# Designing a minibinder for a CGNR zinc finger protein

How does a small helical protein grip a surface that mixes charged side chains with little patches of hydrocarbon? Covering nonpolar atoms pays, but stripping water from a polar group is costly unless a partner takes its place. That is the problem posed by this site on a zinc finger CGNR domain-containing protein from Nocardiaceae.

Target sequence: MRHPTFTSSSRWDLRPAPRGLCLPQELLNTRAVGSNISDMLETTAGANSWADAALTLWSQQTGQVDPQLRVDEHDLIQLREVRVQCNAWLNGYADGLLGAGQSVSVELARDGVIEYRPTAGGVRGLAALINVELLLAAQTSTLARLKTCADAACGVAFFDESRNSSRRWHDVRTCGNSANLKASRSRRRD

Starting binder, 91 residues: MDAEKLIKLLIEVLDDEAGTSKFFEKLSKKEKIKLAKIVRDFLKAKGVSSNKADEFYIQLLKVLKFYDNNERKSFIQELADVLVKIKEALS

Predicted complex (target, then binder):
């Protein structure tokens, strides 16, 4: 099945992480990798095209209203920093509070649905939603399954669906094989 | 610490697995993060694009995860790979 070409994770044929955890995964996967995969956050046009697709996916998976956040030129540097800090935090290397931590409003809808919306627009709103989704994933014990590939040059974010939460690479045939080849070369030098 | 001196030191210890492990054994987690930031800031000061410097920063943090997971052979191998790429980016 072909994934939408707009989302960052579809560039890797990955299933979205469940519920709202797809949103932090989407941000993490906007990065350039090697010479063939470009950074989707290089320009404001690219960032907004990505954000539109990511928030559409997020809204579909959570049932929340798409806040239709926009990224302007001044926000772009901040968005890339949020991406860096999210990656660091997920891997246990957070260094204090991250840039655009923001609040959400929570409302109890008549049909029993709990709605949450960012109070700020732009990158601050995106950061707020990412923080909420990480919180919710922690409460449902799914956060630990959102991982980045153990191949440091790759770093693609994936959701580990394995029974024992034991996946280390987004694709063992590519990144796992690369690690094995590197280990073989190291042994020859010893 | 002078970033240029730090990078030279790290490159020089690549061929000494025991020395490299001993150097990182003395560092707290917070100090390892600070070391990666020093390298990132040095790369930016030398004209490496912000995106590329941030990518090296993330790669260094990922490499440090191998060390913290007690995967010392992977740590040395991946550290060497990243440092070679950093050296190439500075040429």
């Amino acid at each position: 099945m072909r994934h939408p070409t707009f989302t960052s994770s579809s560039r890797w044929d990955l299933r979205p992480a469940p519920r709202g955890l797809c949103l932090p995964q989407e941000l993490l996967n906007t990065r350039a990798v090697g010479s063939n995969i470009s950074d989707m956050l290089e320009t404001t046009a690219g960032a907004n095209s990505w954000a539109d697709a990511a928030l559409t996916l997020w809204s579909q998976q959570t049932g929340q209203v798409d806040p239709q956040l926009r990224v302007d030129e001044h926000d772009l540097i901040q968005l890339r920093e949020v991406r860096v800090q999210c990656n660091a935090w997920l891997n246990g290397y957070a260094d204090g509070l991250l840039g655009a931590g923001q609040s959400v409003s929570v409302e109890l809808a008549r049909d029993g649905v709990i709605e949450y919306r960012p109070t700020a627009g732009g990158v601050r709103g995106l950061a707020a939603l990412i923080n909420v989704e990480l919180l919710l994933a922690a409460q449902t014990s799914t956060l630990a399954r959102l991982k980045t590939c153990a191949d440091a040059a790759c770093g693609v974010a994936f959701f580990d669906e394995s029974r024992n939460s034991s996946r280390r690479w987004h694709d063992v045939r590519t990144c796992g094989n690369s690690a094995n080849l590197k280990a073989s070369r190291s042994r020859r030098r010893d | 610490m002078d970033a240029e001196k730090l990078i030279k030191l790290l490159i020089e210890v690549l061929d000494d697995e025991a020395g490299t492990s001993k150097f990182f054994e003395k560092l707290s987690k917070k100090e390892k993060i600070k070391l990666a930031k020093i390298v990132r800031d040095f790369l930016k000061a030398k004209g490496v694009s912000s995106n590329k410097a941030d990518e090296f920063y993330i790669q260094l943090l990922k490499v440090l995860k191998f060390y913290d997971n007690n995967e010392r052979k992977s740590f040395i191998q991946e550290l060497a790979d990243v440092l070679v790429k950093i050296k190439e980016a500075l040429s």

All structures and binding effects here come from computation, and none is measured. Each mutant is built on the current lead, the best design so far, and compared with it. Substitutions are always in the binder, and target residues are identified as such.

## Isoleucine 33 to lysine, glutamine 59 to leucine

Is the Lys33/Leu59 mutant predicted to bind more strongly than the starting design? No, far more weakly. Ile33, in binder helix 3, packs against target Tyr93, while Gln59, in helix 4, rests on target Ala152 and Ala153. The mutant has no reliable pose. Putting a charge in place of a nonpolar contact may be costly, but either substitution could be responsible.

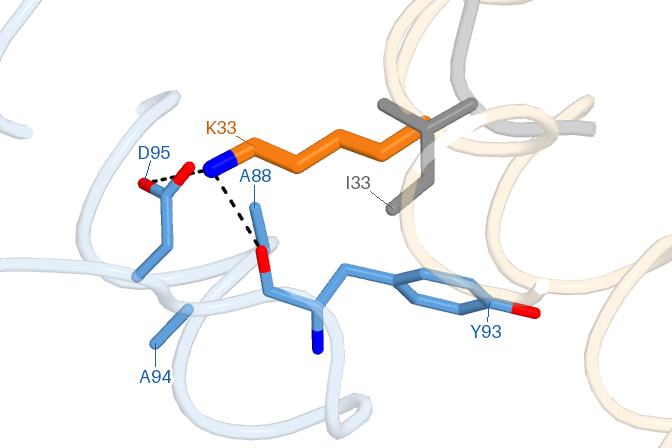
Isoleucine 33 to lysine near target Tyr93 and Asp95, with the old side chain gray, the new one orange and target residues blue. Only one of the repeated predictions is pictured each time, with dashes for its possible hydrogen bonds; only those that persist from model to model count as bonds in the text.

## Phenylalanine 66 to leucine

Weaker or stronger in the model: the binder with Leu66? Neither, so the starting design stays. Phe66, in helix 4, lies against target Ala150. Leucine makes no lasting contact, and salt bridges to target Arg31 and Lys182 also disappear. The contacts do not explain the tie, though it suggests the ring is dispensable here.

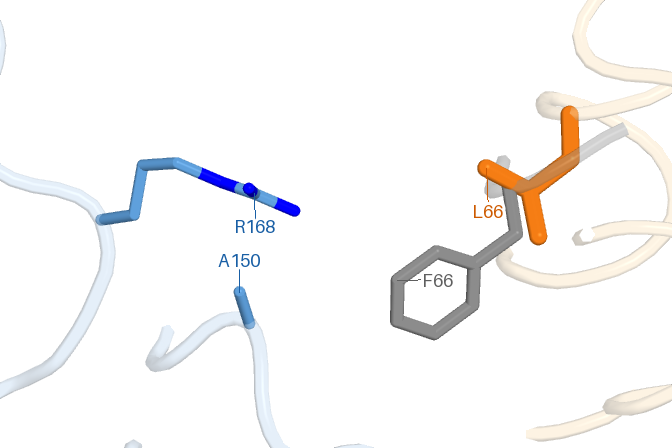
Phenylalanine 66 to leucine, with target Ala150 and Arg168.

## Tyrosine 57 to phenylalanine, leucine 61 to tyrosine

Are Phe57 and Tyr61 bad news for predicted binding? Yes, it suffers badly. In helix 4, Tyr57 covers target Val84, and Leu61 fits against target Ala88 and Tyr93. No convincing complex emerges after the change. A ring at 61 may crowd that spot, although the loss of the hydroxyl at 57 is not tested separately.

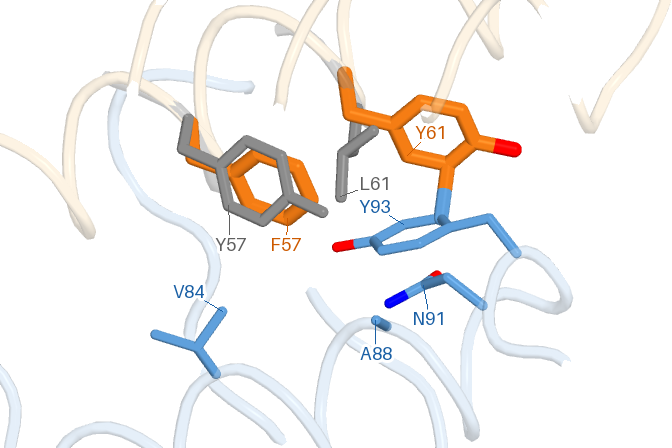
Tyrosine 57 to phenylalanine and leucine 61 to tyrosine, with target Val84, Ala88 and Tyr93.

## Isoleucine 58 to glutamate

Is the Glu58 mutant expected to bind more strongly than the current lead? No, more weakly. Ile58, in helix 4, presses against Val84 and Asn87 on a target helix. With glutamate the placement becomes uncertain, plausibly because a carboxylate must shed water to occupy a spot suited to hydrocarbon.

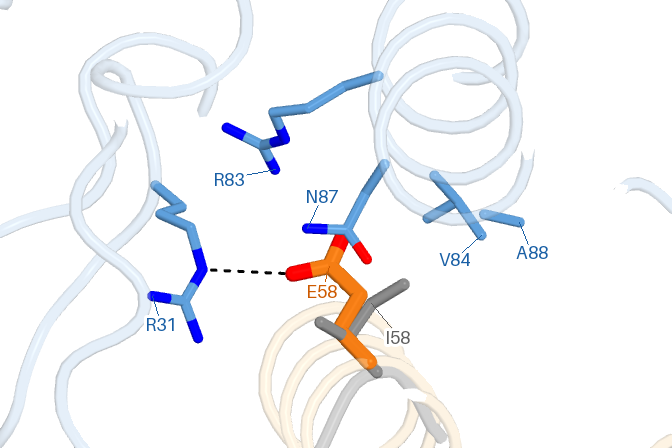
Isoleucine 58 to glutamate, with target Arg31, Val84 and Asn87.

## Lysine 37 to phenylalanine, glutamine 77 to arginine

Weaker or stronger, as computed: the binder with Phe37 and Arg77? Much weaker. Lys37, in helix 3, forms a salt bridge with target Asp95. Gln77, in helix 5, touches target Lys182 and hydrogen-bonds to the backbone of target Ala183. The mutant lacks a dependable pose. Phenylalanine cannot keep the bridge, and arginine brings positive charge toward a basic target helix, so both are suspects.

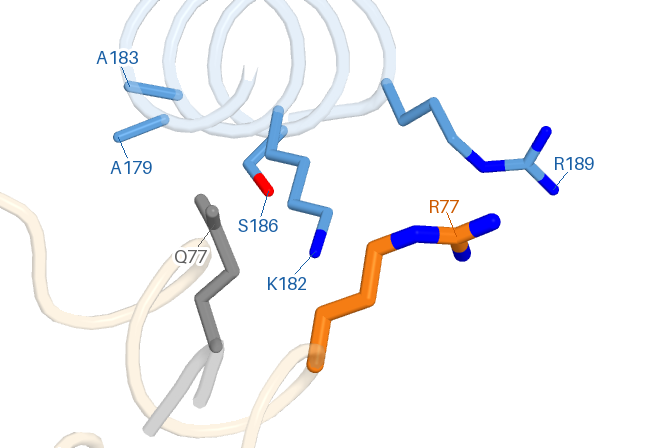
Glutamine 77 to arginine, with target Lys182, Ala183 and Arg189.

## Phenylalanine 66 to valine

Does Val66 spell trouble for modelled binding? Yes, it weakens. Phenylalanine reaches target Ala150, whereas the valine mutant cannot be placed with confidence. Since leucine is tolerated, valine's shorter reach or poorer fit in a helix may be the difficulty.

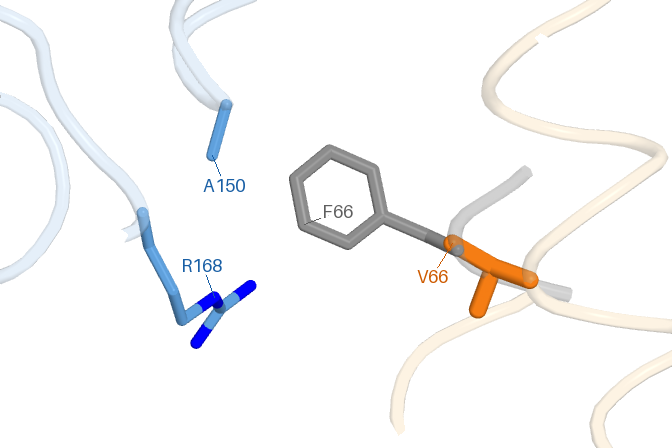
Phenylalanine 66 to valine, with target Ala150 and Arg168.

## Isoleucine 58 to valine, glutamine 77 to asparagine

Is the Val58/Asn77 mutant a stronger predicted binder than the current lead? Yes, far stronger, and both substitutions carry forward. Valine keeps the packing on target Val84 and Asn87. Asparagine rests on target Ala183, giving up glutamine's backbone hydrogen bond and its contact with target Lys182.

Nearby, binder Ser74 gains a hydrogen bond to target Arg168, and binder Glu78 gains one to the backbone of target Ala152, while binder Lys62 loses one to the backbone of target Cys149. Each new side chain is a carbon shorter, which may let the helices settle better, but the credit belongs to the pair.

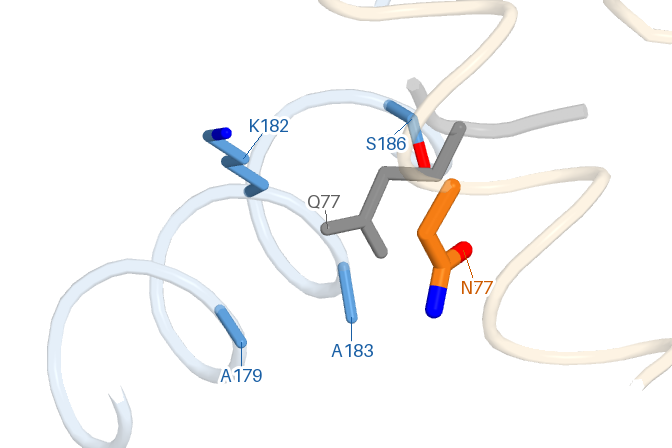
Glutamine 77 to asparagine, with target Lys182, Ala183 and Ser186.

## Leucine 64 to tyrosine, phenylalanine 66 to valine

Weaker or stronger by prediction: the binder with Tyr64 and Val66? Far weaker. Tyr64, in helix 4, preserves leucine's packing and backbone hydrogen bond with target Tyr93. Valine, however, loses target Ala150, and helix 5 loses contacts with target Arg168 and Ala183. Valine's earlier showing makes it a suspect without clearing tyrosine.

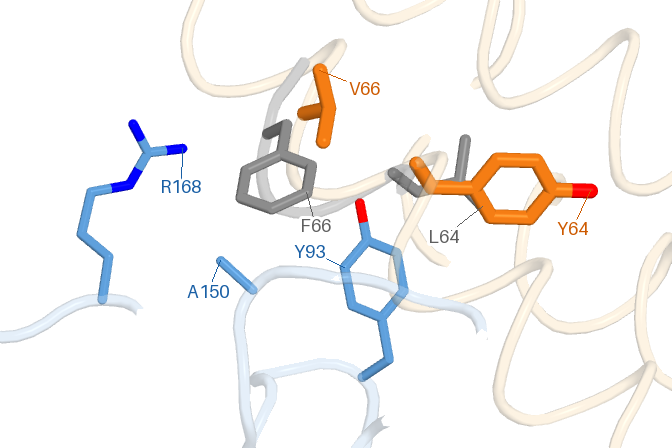
Leucine 64 to tyrosine and phenylalanine 66 to valine, with target Tyr93, Ala150 and Arg168.

## Glutamate 55 to asparagine

Is Asn55 bad news for computed binding? No, binding improves, and this mutant becomes the current lead. Glu55, in helix 4, forms a salt bridge with Arg31 in a target loop. Asparagine instead hydrogen-bonds to that arginine and to the backbone of target Ala32, while binder Asn77 gains contact with target Lys182. An amide can both donate and accept hydrogen bonds, which may suit this loop better than a charge does.

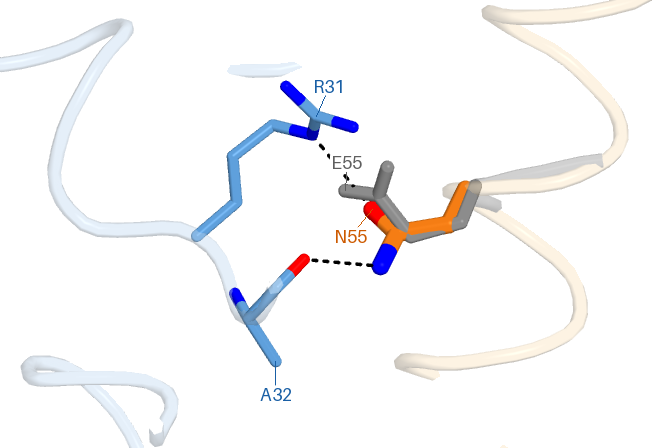
Glutamate 55 to asparagine, with target Arg31 and Ala32.

## Aspartate 15 to isoleucine, valine 63 to threonine

Does the Ile15/Thr63 mutant outdo the current lead in predicted binding? No, it falls far short. Asp15, in a binder loop, only grazes target Arg189, and Val63, in helix 4, just brushes target Ala152. Such slight contacts do not explain why the mutant has no trustworthy pose. An effect on the binder's own fold is possible.

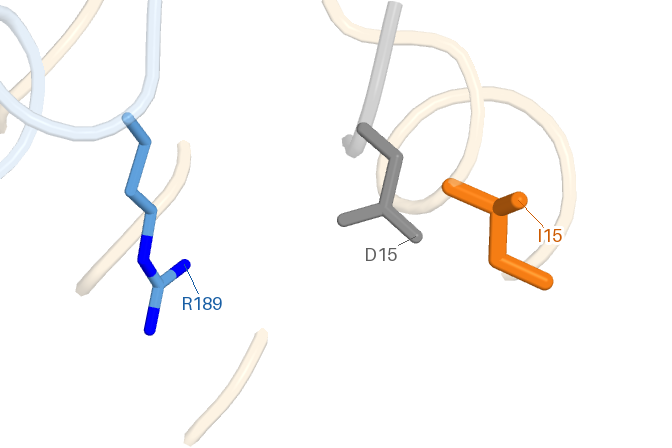
Aspartate 15 to isoleucine, with target Arg189.

## Lysine 29 to methionine, glutamate 78 to asparagine

Weaker or stronger in the calculation: the binder with Met29 and Asn78? Much weaker. Lys29, in helix 3, hydrogen-bonds to the backbone of target Gly92 and lies against target Tyr93. Glu78, in helix 5, pairs with target Lys182 and hydrogen-bonds to the backbone of target Ala152. The mutant's position is unresolved. Methionine cannot donate lysine's bond and asparagine cannot form a salt bridge, so either loss could matter.

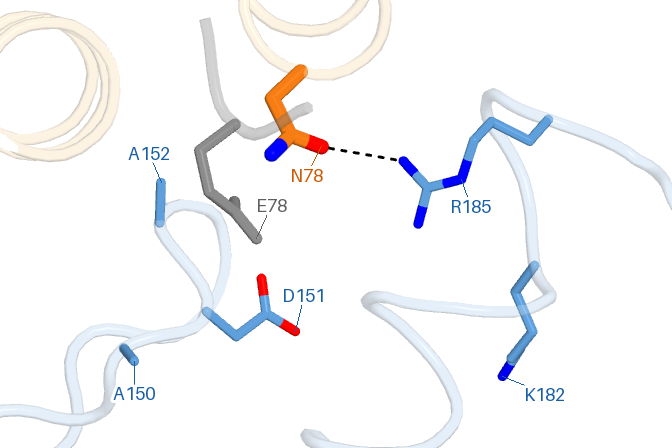
Glutamate 78 to asparagine, with target Asp151, Ala152 and Lys182.

## Phenylalanine 66 to leucine, lysine 85 to glutamate

Do Leu66 and Glu85 hurt predicted binding? Yes, severely. Leucine trades packing on target Ala150 for a glancing contact with target Arg168. Position 85, in helix 5, skims target Ala153 before and after, and the hydrogen bond from binder Ser74 to target Arg168 is lost. Leucine's earlier neutrality casts suspicion on the charge reversal, but that result comes from a different lead.

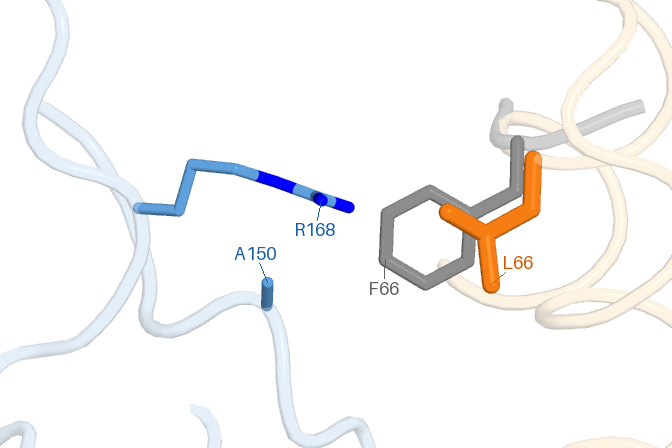
Phenylalanine 66 to leucine, with target Ala150 and Arg168.

## Lysine 32 to arginine, glutamate 78 to lysine

Is the Arg32/Lys78 mutant modelled as a stronger binder than the current lead? No, as a far weaker one. Lys32, in helix 3, leans on target Tyr93, and Glu78 bridges to target Lys182. The mutant yields no credible pose. Arginine preserves the charge at 32, whereas Lys78 would face another lysine, making it the likelier, though unproven, cause.

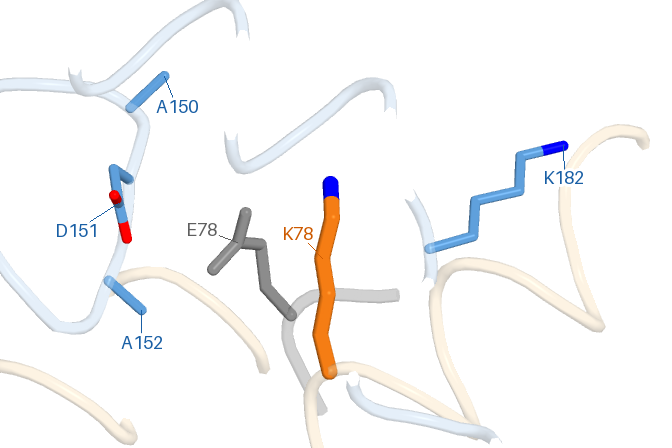
Glutamate 78 to lysine, with target Asp151, Ala152 and Lys182.

## Phenylalanine 66 to glycine

Weaker or stronger in the model: the binder with Gly66? Far weaker. Removing the side chain ends its packing on target Ala150. Binder Leu64 also stops packing on target Tyr93, and helix 5 loses contacts with target Arg168 and Ala183, despite some gains elsewhere. Together with leucine and valine, this suggests that position 66 needs bulk and a residue comfortable in a helix.

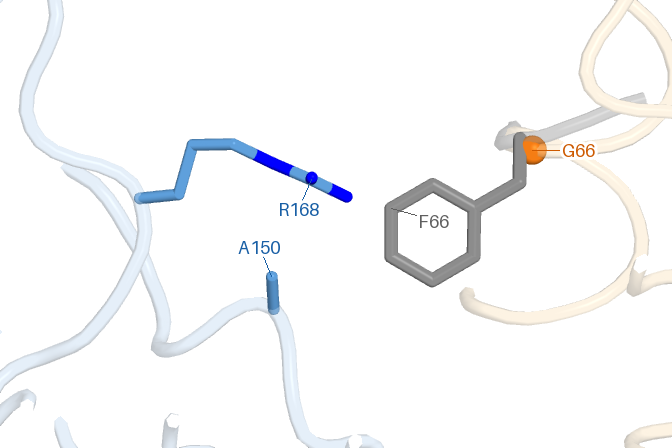
Phenylalanine 66 to glycine, with target Ala150 and Arg168.

## Lysine 37 to arginine, glutamate 78 to leucine

Are Arg37 and Leu78 a setback for expected binding? Yes, a large one. The original residues form salt bridges with target Asp95 and Lys182 respectively, and the mutant has no secure placement. Arginine could in principle keep its bridge, while leucine cannot. Every replacement of Glu78 fares badly, hinting that its carboxylate matters despite nearby target Asp151, but each comes with a second substitution.

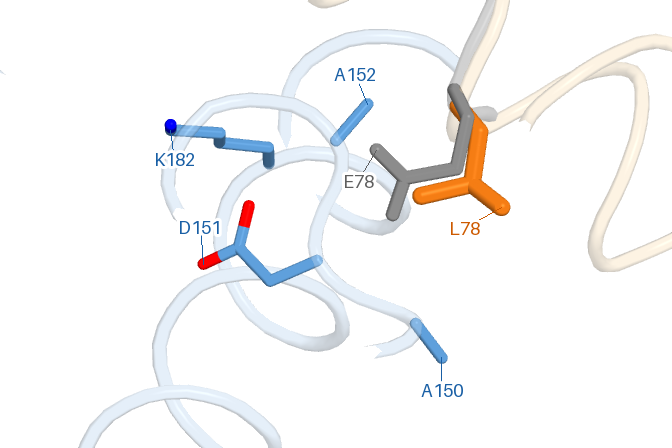
Glutamate 78 to leucine, with target Asp151, Ala152 and Lys182.

## Alanine 80 to serine, lysine 85 to aspartate

Is the Ser80/Asp85 mutant predicted to hold more tightly than the current lead? No, much less tightly. In helix 5, Ala80 and Lys85 lightly touch target Arg189 and Ala153 respectively, and neither replacement keeps a stable contact. Binder Ser74 and Asn77 lose their hold on target Arg168, Lys182 and Ala183. Both new residues favor helices less, so helix 5 may be disturbed.

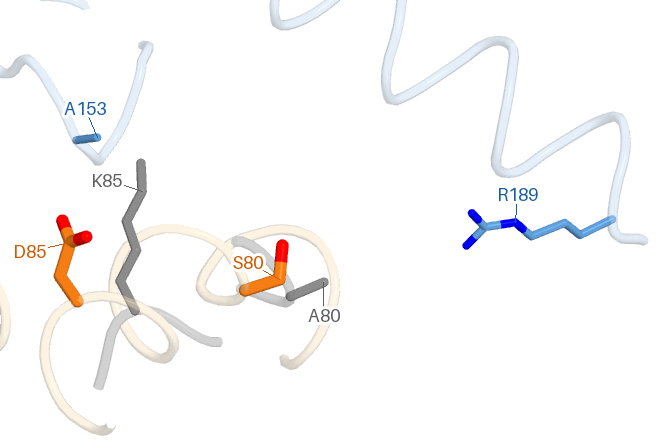
Alanine 80 to serine and lysine 85 to aspartate, with target Arg189 and Ala153.

## Lysine 65 to phenylalanine

Weaker or stronger, as computed: the binder with Phe65? Much weaker. Lys65, in helix 4, packs against target Asn91 and hydrogen-bonds to it. With phenylalanine, no dependable complex is found. A rigid ring offers the amide no hydrogen bond and may not fit where a flexible chain does.

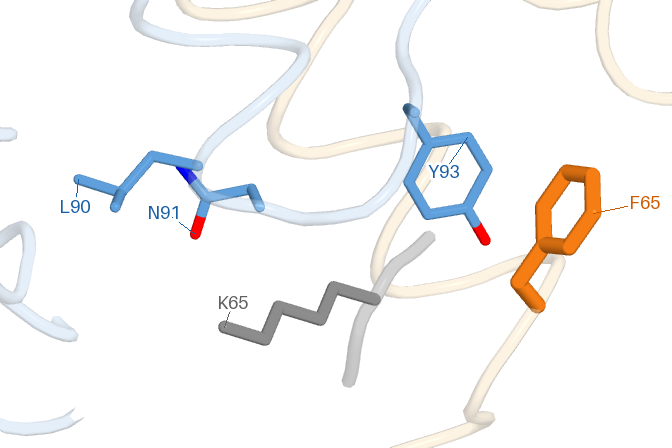
Lysine 65 to phenylalanine, laid onto the earlier design's pose, with target Leu90, Asn91 and Tyr93.

## Serine 50 to aspartate, leucine 61 to isoleucine

Are Asp50 and Ile61 bad news for predicted binding? No, it strengthens, and both are kept. Ser50, in helix 4, has no consistent target contact, while aspartate just reaches target Arg80. Isoleucine retains leucine's packing on target Ala88 and Tyr93. Binder Arg40 gains a salt bridge to target Glu81, and binder Glu78 now packs on target Ala152. Charge attraction or a better nonpolar fit could contribute, but their shares are unknown.

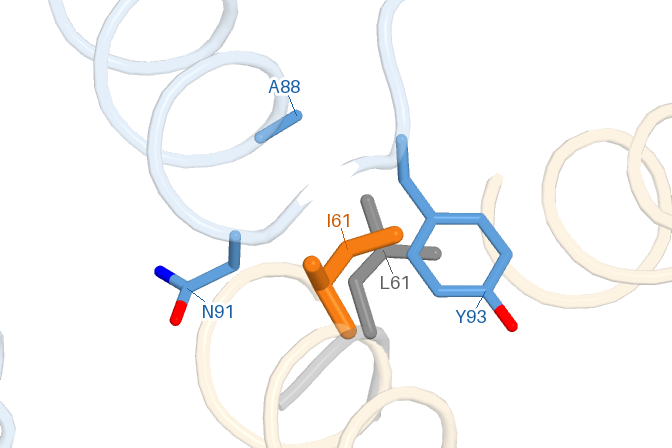
Leucine 61 to isoleucine, with target Ala88, Asn91 and Tyr93.

## What this target wants from a binder

The best design overall carries Asp50, Asn55, Val58, Ile61 and Asn77. It has a confidently modelled interface and is predicted to bind far better than the start.

Final binder: MDAEKLIKLLIEVLDDEAGTSKFFEKLSKKEKIKLAKIVRDFLKAKGVSDNKADNFYVQLIKVLKFYDNNERKSFINELADVLVKIKEALS

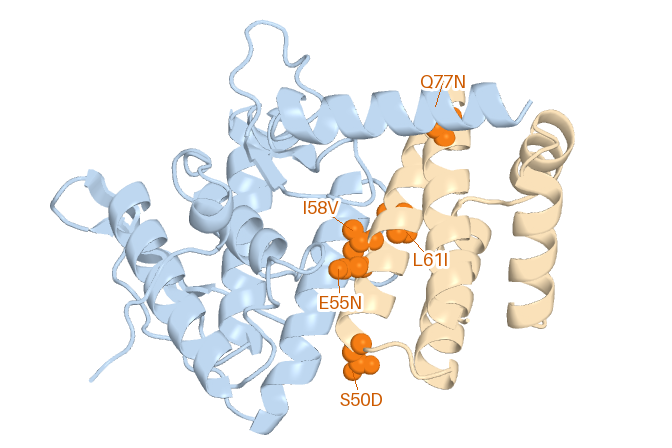
The final complex, with the target pale blue, the binder pale orange and side chains that differ from the start as orange spheres.

The predictions favor a nonpolar center of modest size. Binder Tyr57 covers target Val84, Val58 sits against target Arg31 and Asn87, and Ile61 meets target Ala88. Binder Ile33, Ile61 and Leu64 gather around target Tyr93. Position 66, beside target Ala150, does best with a sizeable hydrophobic side chain such as phenylalanine.

Around that center, the predictions favor matched polar partners. Short amides at binder positions 55 and 77 hydrogen-bond to the target's Arg31 loop and Ser186 respectively. Binder Lys62 and Lys65 bond to target Asn91, and Lys29 to the backbone of target Gly92. Binder Lys37 answers target Asp95, while binder Glu78 and Asp81 pair with target Lys182.

The clearest things to avoid, by these predictions, are glutamate at 58, phenylalanine at 65, and valine or glycine at 66. Paired substitutions give less certain warnings against a ring at 61, positive charge at 33 or 77, an acid at 85, and losing the carboxylate at 78.